Mutating a minibinder against a cyanobacterial MoxR family ATPase

The surface covered by this binder was largely helical, with exposed hydrophobic side chains among basic ones and the target's N-terminal strand running alongside. The target was a MoxR family ATPase from Cyanophyceae, possibly just one domain of it. All structures and changes in binding described here were computed, not measured.

Target sequence: MTCKIKPLRSVDEKLLDYLLELVEQTRKHPDVLVGASPRAAVLWLQSSRARAWLKGRDYLIPDDLKSVAPNLLRHRLIIKPEAQLDGVKIDSIIANILKQITVPR

Starting binder: GDYKFLANVIEDDDDYYLVRFEEEDGDVDIDIKKVKKEDIGKEFEKIIEEAKEKGGDEEDIEELNEIAQKIVEN

The predicted pose of the binder on its target:
Amino acid sequence: MTCKIKPLRSVDEKLLDYLLELVEQTRKHPDVLVGASPRAAVLWLQSSRARAWLKGRDYLIPDDLKSVAPNLLRHRLIIKPEAQLDGVKIDSIIANILKQITVPR
Amino acid sequence: GDYKFLANVIEDDDDYYLVRFEEEDGDVDIDIKKVKKEDIGKEFEKIIEEAKEKGGDEEDIEELNEIAQKIVEN
């Protein structure tokens, strides 16, 4: 069954800042060679808005961003070769970033 | 932004949803379709072919292919 939804009216500025901080941390993480791109950030935001709608909301919450992140980022981040040899997994990097960044109130 | 042909798959409560994002006149429309897990790859291939046929941006098509590859691997 196909459902069309209209765009959410607005996204809380604090949630946008949270998303941008998460994206920045993917780029700054010591084990990451290539972090999230601007296109990945847009996809992250829009996928989160779709999740909010599925949950019956017309507004985003931090959990929407966190829930979408692993599947979206797993293919878009590139781990440094030396980290790969040390056994570092992309899912662990993503989890650490999500844990470290303070959820906006 | 040129995210006119962006799409993703969302898992929610053991259900799978194909999400498409279309930009029209400065608005972003979100189209959600519930799909079976085994059909996700086939549905994504349809989206990719539509994007190619409509002259979609190559970066958007590359993004769709990367997502499709991830889905197939899982």
């Amino acid at each position: 069954m196909t459902c069309k939804i209209k765009p959410l009216r607005s996204v809380d500025e604090k949630l946008l800042d949270y998303l941008l901080e998460l994206v920045e941390q993917t780029r700054k993480h010591p084990d990451v060679l290539v972090g999230a791109s601007p296109r990945a950030a847009v996809l992250w935001l829009q996928s989160s808005r779709a999740r909010a709608w599925l949950k019956g909301r017309d507004y985003l919450i931090p959990d929407d961003l966190k829930s979408v992140a692993p599947n979206l980022l797993r293919h878009r981040l590139i781990i440094k070769p030396e980290a790969q040899l040390d056994g570092v997994k992309i899912d662990s990097i993503i989890a650490n970033i999500l844990k470290q960044i303070t959820v906006p109130r | 932004g040129d995210y006119k042909f962006l799409a993703n798959v969302i898992e929610d409560d053991d259900d799978y949803y194909l999400v498409r994002f279309e930009e029209e006149d400065g608005d972003v429309d979100i189209d959600i379709k519930k799909v079976k897990k085994e059909d996700i790859g086939k549905e994504f291939e349809k989206i990719i072919e539509e994007a190619k046929e409509k002259g979609g941006d190559e970066e958007d098509i590359e993004e769709l292919n990367e997502i499709a590859q991830k889905i197939v691997e899982n």

The 74-residue binder laid three strands over the target's helix from Arg39 to Lys55. Its third strand paired with the target's N-terminal strand, and its second helix reached the target's Arg39 and Arg76. Each candidate was made from the baseline, the best design up to that point. Mutated positions always belong to the binder.

The first candidate had aspartate in place of Lys4, methionine in place of Leu6, tyrosine in place of Phe21 and glycine in place of Asp60. It was predicted to bind more avidly than the starting design and became the baseline. On the first strand, Asp4 made a salt bridge to the target's Arg39, which lysine would tend to repel, although binder positions 59 and 60 lost theirs. Met6 extended leucine's contact with the target's Leu43 to Arg39 and Val42. On the second strand, Tyr21 kept the target's Gln46 but exchanged Leu43 and Ser47 for Val42. No single mutation could be credited.

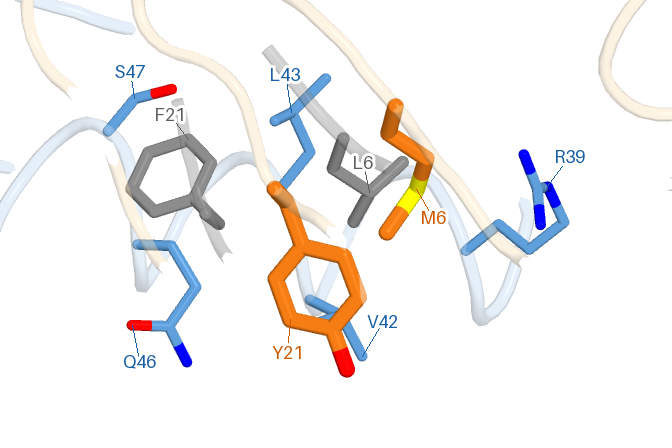
Tyrosine in place of Phe21 and methionine in place of Leu6 near target Arg39, Val42, Leu43 and Gln46, with old side chains gray, new ones orange and target residues blue. The close-ups each come from a single predicted structure, whose polar contacts are dashed; the discussion ignores those that don't recur across predictions.

With leucine in place of Tyr21, serine in place of Asp31, phenylalanine in place of Lys34 and arginine in place of Lys70, the predicted affinity was lower. The smaller Leu21 no longer reached the target's Val42, and Ser31 gave up a salt bridge to the target's Lys4. Contacts at the other two positions were unchanged.

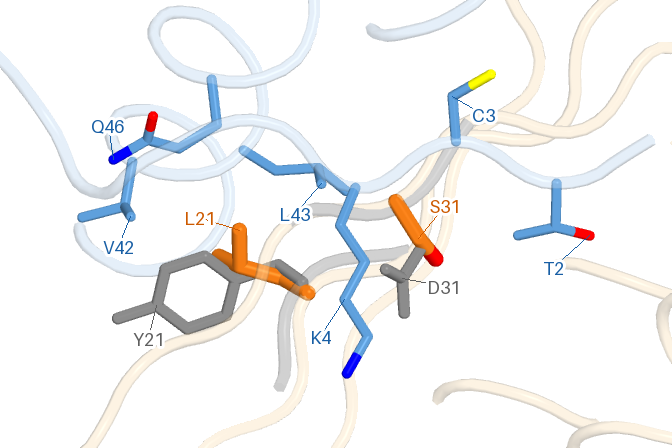
Serine in place of Asp31 and leucine in place of Tyr21, with target Lys4, Val42 and Gln46.

Putting methionine in place of Phe5, glycine in place of Val28 and valine in place of Ile67 was predicted to improve binding greatly, and this became the baseline. The contacts explained little. Met5 lost a backbone hydrogen bond to the target's Arg39, Gly28 only grazed its Pro7, and Val67, on the second helix, kept its Arg76 but left His75. A new salt bridge from binder Asp57 to target Arg39 may have helped.

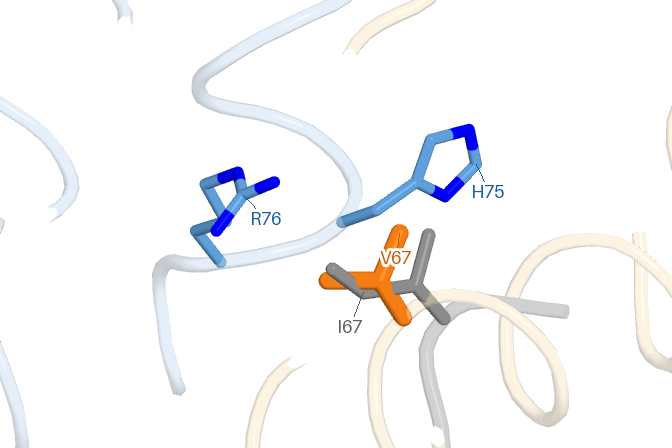
Valine in place of Ile67 beside target His75 and Arg76.

The next candidate combined glutamate in place of Ala7, proline in place of Asp12, glutamate in place of Tyr21 and leucine in place of Lys33. It was predicted to be a much looser binder, with no reliable placement on the target. Proline could not keep Asp12's salt bridge to the target's Lys55, and Glu21 put a charge where a ring had covered the target's Val42.

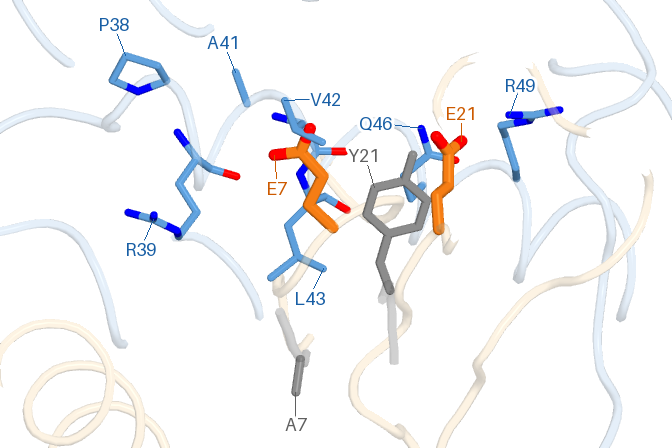
Glutamate in place of both Tyr21 and Ala7, overlaid on the earlier pose near target Arg39, Val42 and Gln46.

Given alanine in place of Met6, methionine in place of Tyr17, phenylalanine in place of Tyr21 and glutamine in place of Asn74, the binder was expected to fall far short of the baseline. Its position was uncertain. Alanine was probably too short to cover the target's Val42 and Leu43, and the ring against its Leu54 was also gone.

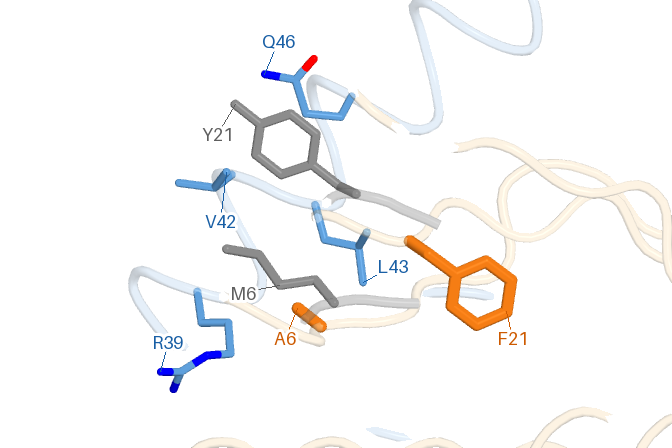
Phenylalanine in place of Tyr21 and alanine in place of Met6, overlaid on the earlier pose with target Val42, Leu43 and Gln46.

A mutant with arginine in place of Asn8, leucine in place of Ile32, glutamine in place of Glu63 and alanine in place of Lys70 was predicted to bind far less avidly. No convincing complex emerged. Asn8 had fitted against the target's Leu43, Ser47 and Leu72, possibly too snugly for arginine, and Gln63 lacked the charge that had paired with the target's Arg39 and Arg76.

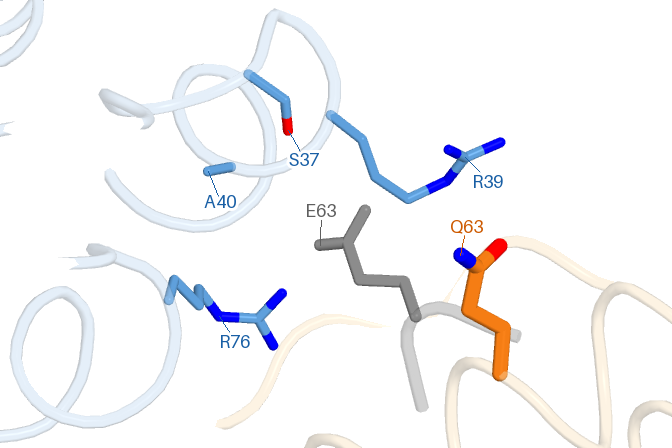
Glutamine in place of Glu63, overlaid on the earlier pose with target Arg39 and Arg76.

After isoleucine was put in place of Tyr17 and tryptophan in place of both Glu63 and Lys70, the computed affinity was much lower. The binding mode was unresolved. Bulky rings had replaced the acid bridging two target arginines and the lysine lying on the target's His75, so both charge and fit may have suffered.

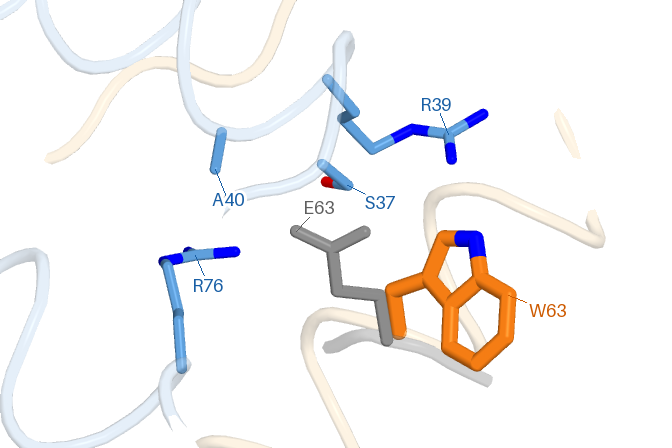
Tryptophan in place of Glu63, overlaid on the earlier pose with target Arg39 and Arg76.

Introducing glutamate in place of Asp4, tryptophan in place of Ile10 and methionine in place of Tyr17 would probably have compromised binding severely. The model gave no trustworthy pose. Glu4 kept the charge facing the target's Arg39, but tryptophan may have been too large for Ile10's niche among the target's Arg51, Leu54 and Val68.

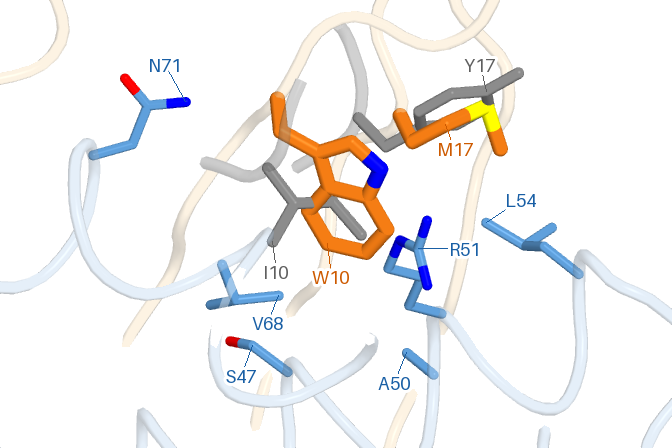
Tryptophan in place of Ile10 and methionine in place of Tyr17, near target Arg51, Leu54 and Val68.

Glutamine in place of Ile30, tryptophan in place of Lys34 and asparagine in place of Ile71 gave a far looser binder in the prediction, without a settled orientation. Ile30 had paired through its backbone with the target's Ile5 while resting against Ile5, Gln46 and Arg49. Ile71 had leaned on the target's His75. Polar amides plausibly suited these packing roles poorly.

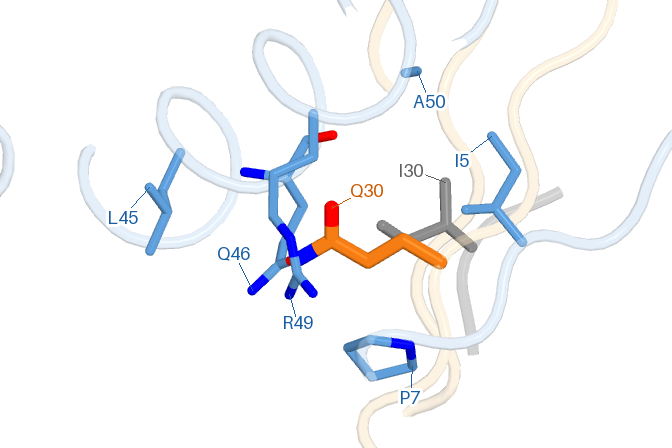
Glutamine in place of Ile30, overlaid on the earlier pose with target Ile5, Gln46 and Arg49.

With tyrosine in place of Val19, glutamine in place of Tyr21 and tyrosine in place of Asp57, the binder was expected to underperform the baseline badly. Tyr19 spread from the target's Ala50 to Leu43 and Gln46, and Gln21 hydrogen-bonded to that Gln46. However, Gln21 left the target's Val42, Tyr57 lost the salt bridge to its Arg39, and binder Met6 came away from its Arg39 and Leu43. The new contacts apparently did not compensate.

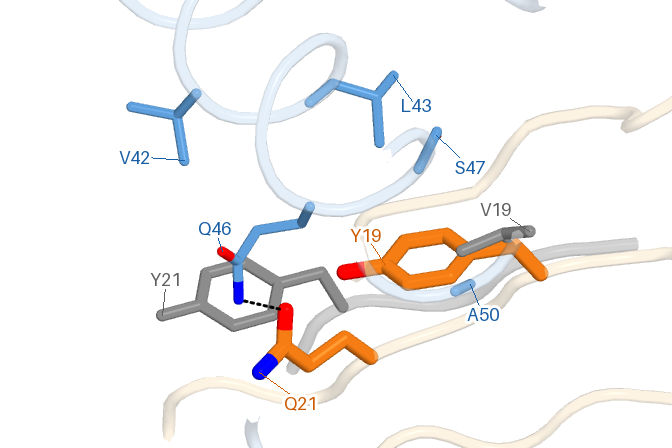
Tyrosine in place of Val19 and glutamine in place of Tyr21, with target Val42, Leu43, Gln46 and Ala50.

The mutant carrying valine in place of Ile10, alanine in place of Gly28, glycine in place of Ile32 and tyrosine in place of Ile71 was predicted to bind much less avidly. Gly32 kept the backbone bond to the target's Cys3 but lost the packing against Cys3, Ala50, Trp53 and Leu54. Val10 also left that leucine, while Tyr71 traded the target's His75 for a hydrogen bond to Asn71. Strand pairing seemed insufficient without hydrophobic cover.

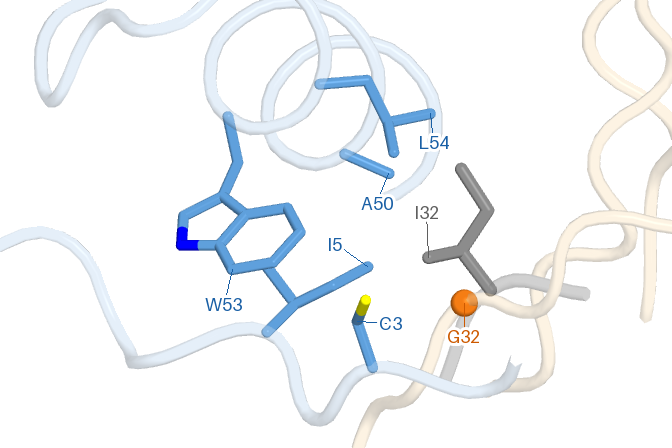
Glycine in place of Ile32, facing target Cys3, Ala50, Trp53 and Leu54.

With glutamate in place of Ile30 and leucine in place of Lys70, the modelled affinity dropped sharply. The complex was poorly defined. Leu70 altered the side chain on the target's His75, and Glu30, like glutamine earlier, brought a polar group against its Ile5, where shedding water would probably be costly.

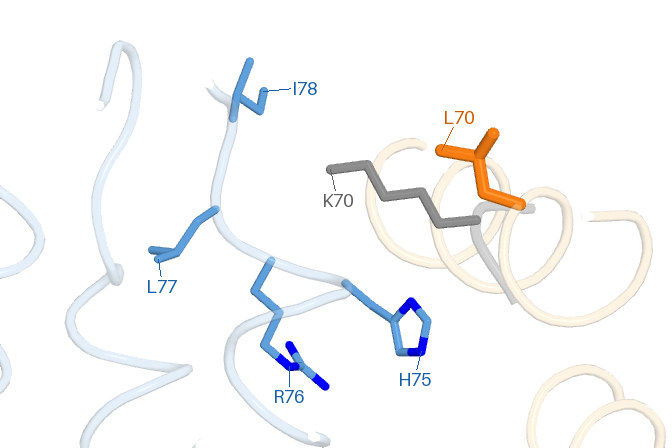
Leucine in place of Lys70, overlaid on the earlier pose with target His75 and Arg76.

Placing leucine in place of Ile10, lysine in place of Asp12, tyrosine in place of Lys34 and threonine in place of Ile71 was predicted to impair binding heavily. No dependable pose was found. Lys12 turned an attraction to the target's Lys55 into likely repulsion, although the reshaped hydrophobic side chains could also have mattered.

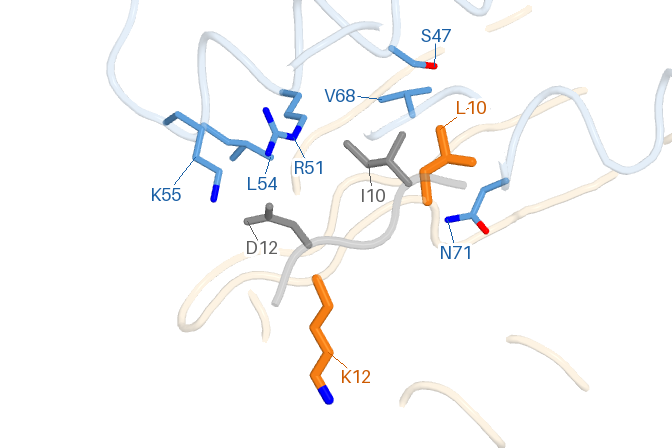
Leucine in place of Ile10 and lysine in place of Asp12, near target Arg51, Leu54 and Lys55.

Another candidate had methionine in place of Asp4, phenylalanine in place of Tyr21 and aspartate in place of Glu63. It was computed to be a far looser binder and could not be placed with assurance. Met4 removed one acid facing the target's Arg39, and Asp63 shortened another, perhaps too much to span Arg39 and Arg76.

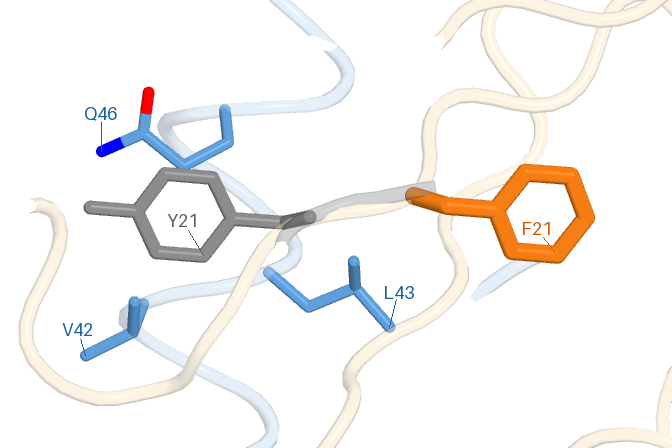
Phenylalanine in place of Tyr21, overlaid on the earlier pose with target Val42, Leu43 and Gln46.

With asparagine in place of both Asp31 and Lys34, the binder was expected to trail the baseline by a wide margin, and its docking was uncertain. Asp31 had lain against the target's Lys4, and Lys34 had merely brushed its Met1. Such modest contacts did not explain the result.

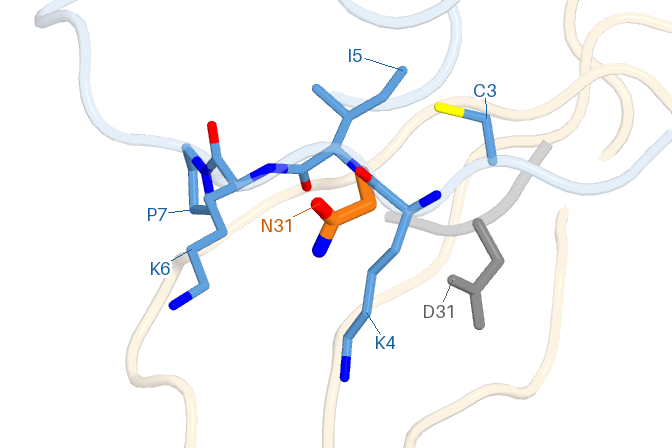
Asparagine in place of Asp31, overlaid on the earlier pose with target Cys3, Lys4 and Ile5.

A mutant with aspartate in place of Glu59, glutamine in place of Glu63 and methionine in place of Lys70 was predicted to bind less avidly. Met70 stayed on the target's His75, and Asp59 lost only a marginal contact. Gln63 exchanged salt bridges to the target's Arg39 and Arg76 for a hydrogen bond to Arg39, and binder Asp57 lost its bridge too, suggesting that these arginines preferred charged partners.

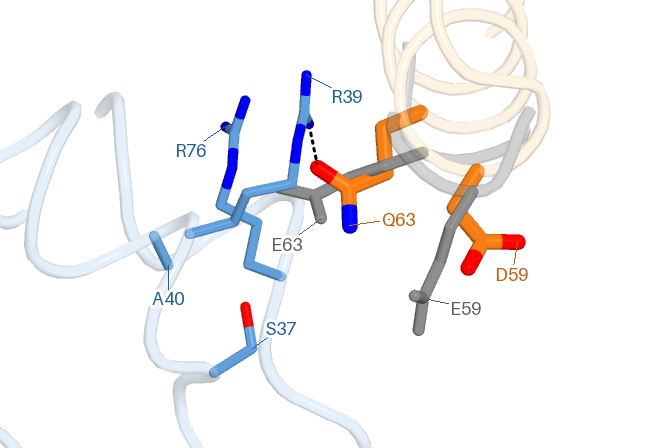
Glutamine in place of Glu63 and aspartate in place of Glu59, with target Arg39 and Arg76.

After glutamine was put in place of Asn8, isoleucine in place of Lys34 and glutamine in place of Asn74, the predicted affinity was far lower. No clear arrangement emerged. The asparagines had hydrogen-bonded to the target's Ser47 and His75, respectively, and the longer amides may have fitted less well.

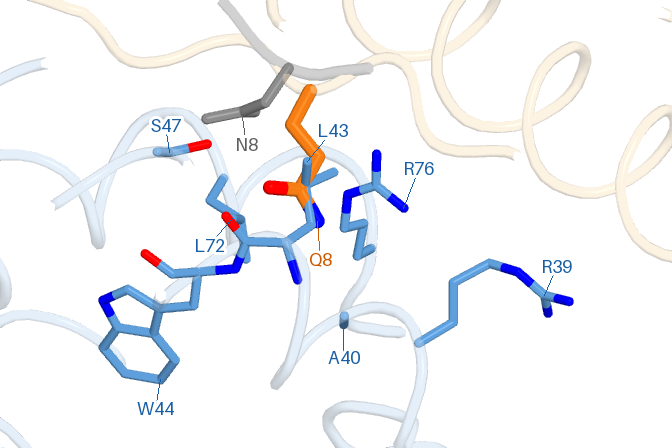
Glutamine in place of Asn8, overlaid on the earlier pose with target Leu43, Ser47 and Leu72.

Leucine in place of Asp4, aspartate in place of Gly26 and threonine in place of Val67 would probably have weakened binding. Leu4 lost the salt bridge to the target's Arg39, and Asp26 found no steady partner. Thr67 replaced packing on the target's Arg76 with a hydrogen bond, while binder Ala7 lost its backbone bond to that arginine.

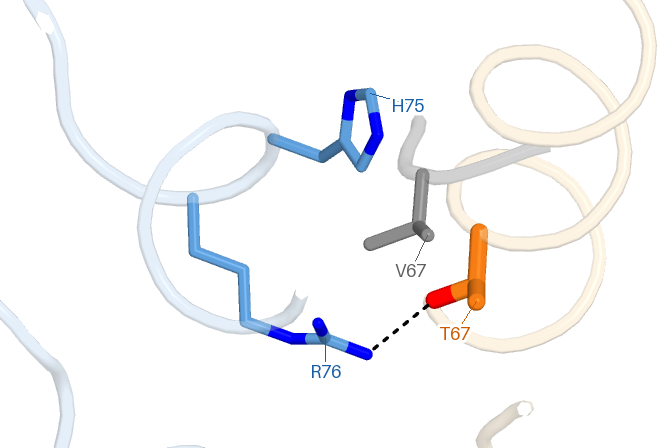
Threonine in place of Val67 beside target His75 and Arg76.

Threonine in place of Asp31 and alanine in place of Gly56 made a tighter predicted binder, which became the baseline. Thr31 only skimmed the target's Thr2, Cys3 and Lys4, and Ala56 made no lasting contact. Nearby, binder Asp29 gained a salt bridge to the target's Lys6 and binder Ile30 reached its Pro7, although the Asn8 hydrogen bond and Asp57 salt bridge disappeared. Threonine favors strands more than aspartate, serine or asparagine does, so it may have steadied the pairing, but its effect was not isolated.

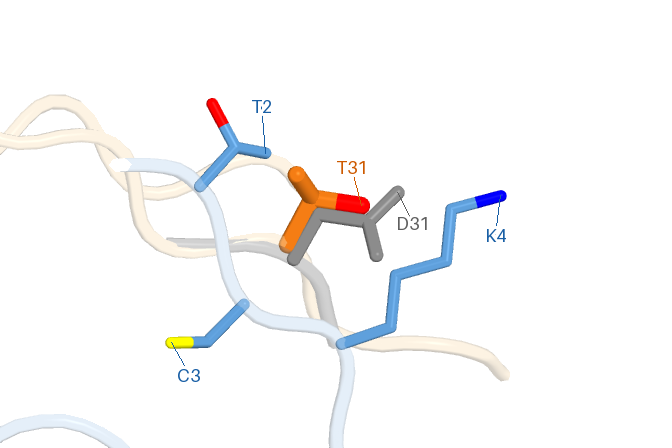
Threonine in place of Asp31 beside target Thr2, Cys3 and Lys4.

That candidate was the overall best, with a confidently modelled interface and much stronger predicted binding than the starting design. It carried the mutations to Asp4, Met5, Met6, Tyr21, Gly28, Thr31, Ala56, Gly60 and Val67.

Final binder: GDYDMMANVIEDDDDYYLVRYEEEDGDGDITIKKVKKEDIGKEFEKIIEEAKEKGADEEGIEELNEVAQKIVEN

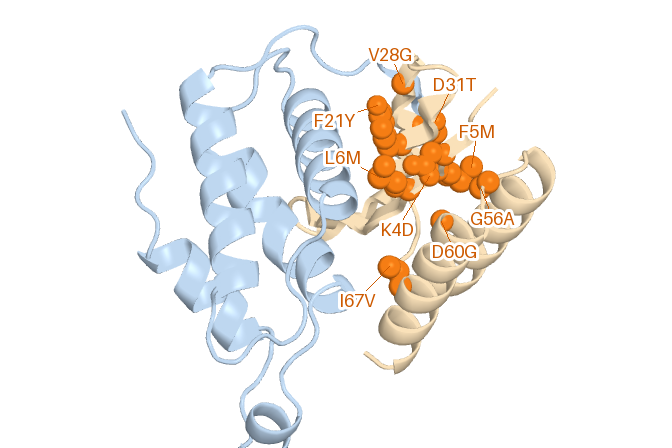
The final complex, with the target pale blue, the binder pale orange and side chains that differ from the start as orange spheres.

The predictions favored a binder whose third strand paired with the target's Met1, Cys3 and Ile5, with isoleucines at binder positions 30 and 32 covering the target's Ile5, Ala50 and Trp53. Along the target's helix, they favored Met6 and Tyr21 over its Val42, compact Asn8 by its Leu43, Ile10 and Val19 over its Ala50, and Tyr17 on its Leu54. The basic rim was best met with acids: binder Asp4 and Glu63 for the target's Arg39 and Arg76, and binder Asp12 and Asp13 for its Lys55. Binder Val67, Lys70 and Ile71 covered the target's His75. Since mutations always came in groups, the warnings remained inferences: avoid neutralizing or reversing those acids, making positions 21 or 30 charged, stripping the side chains at 6 or 32, or crowding positions 8, 10 and 19.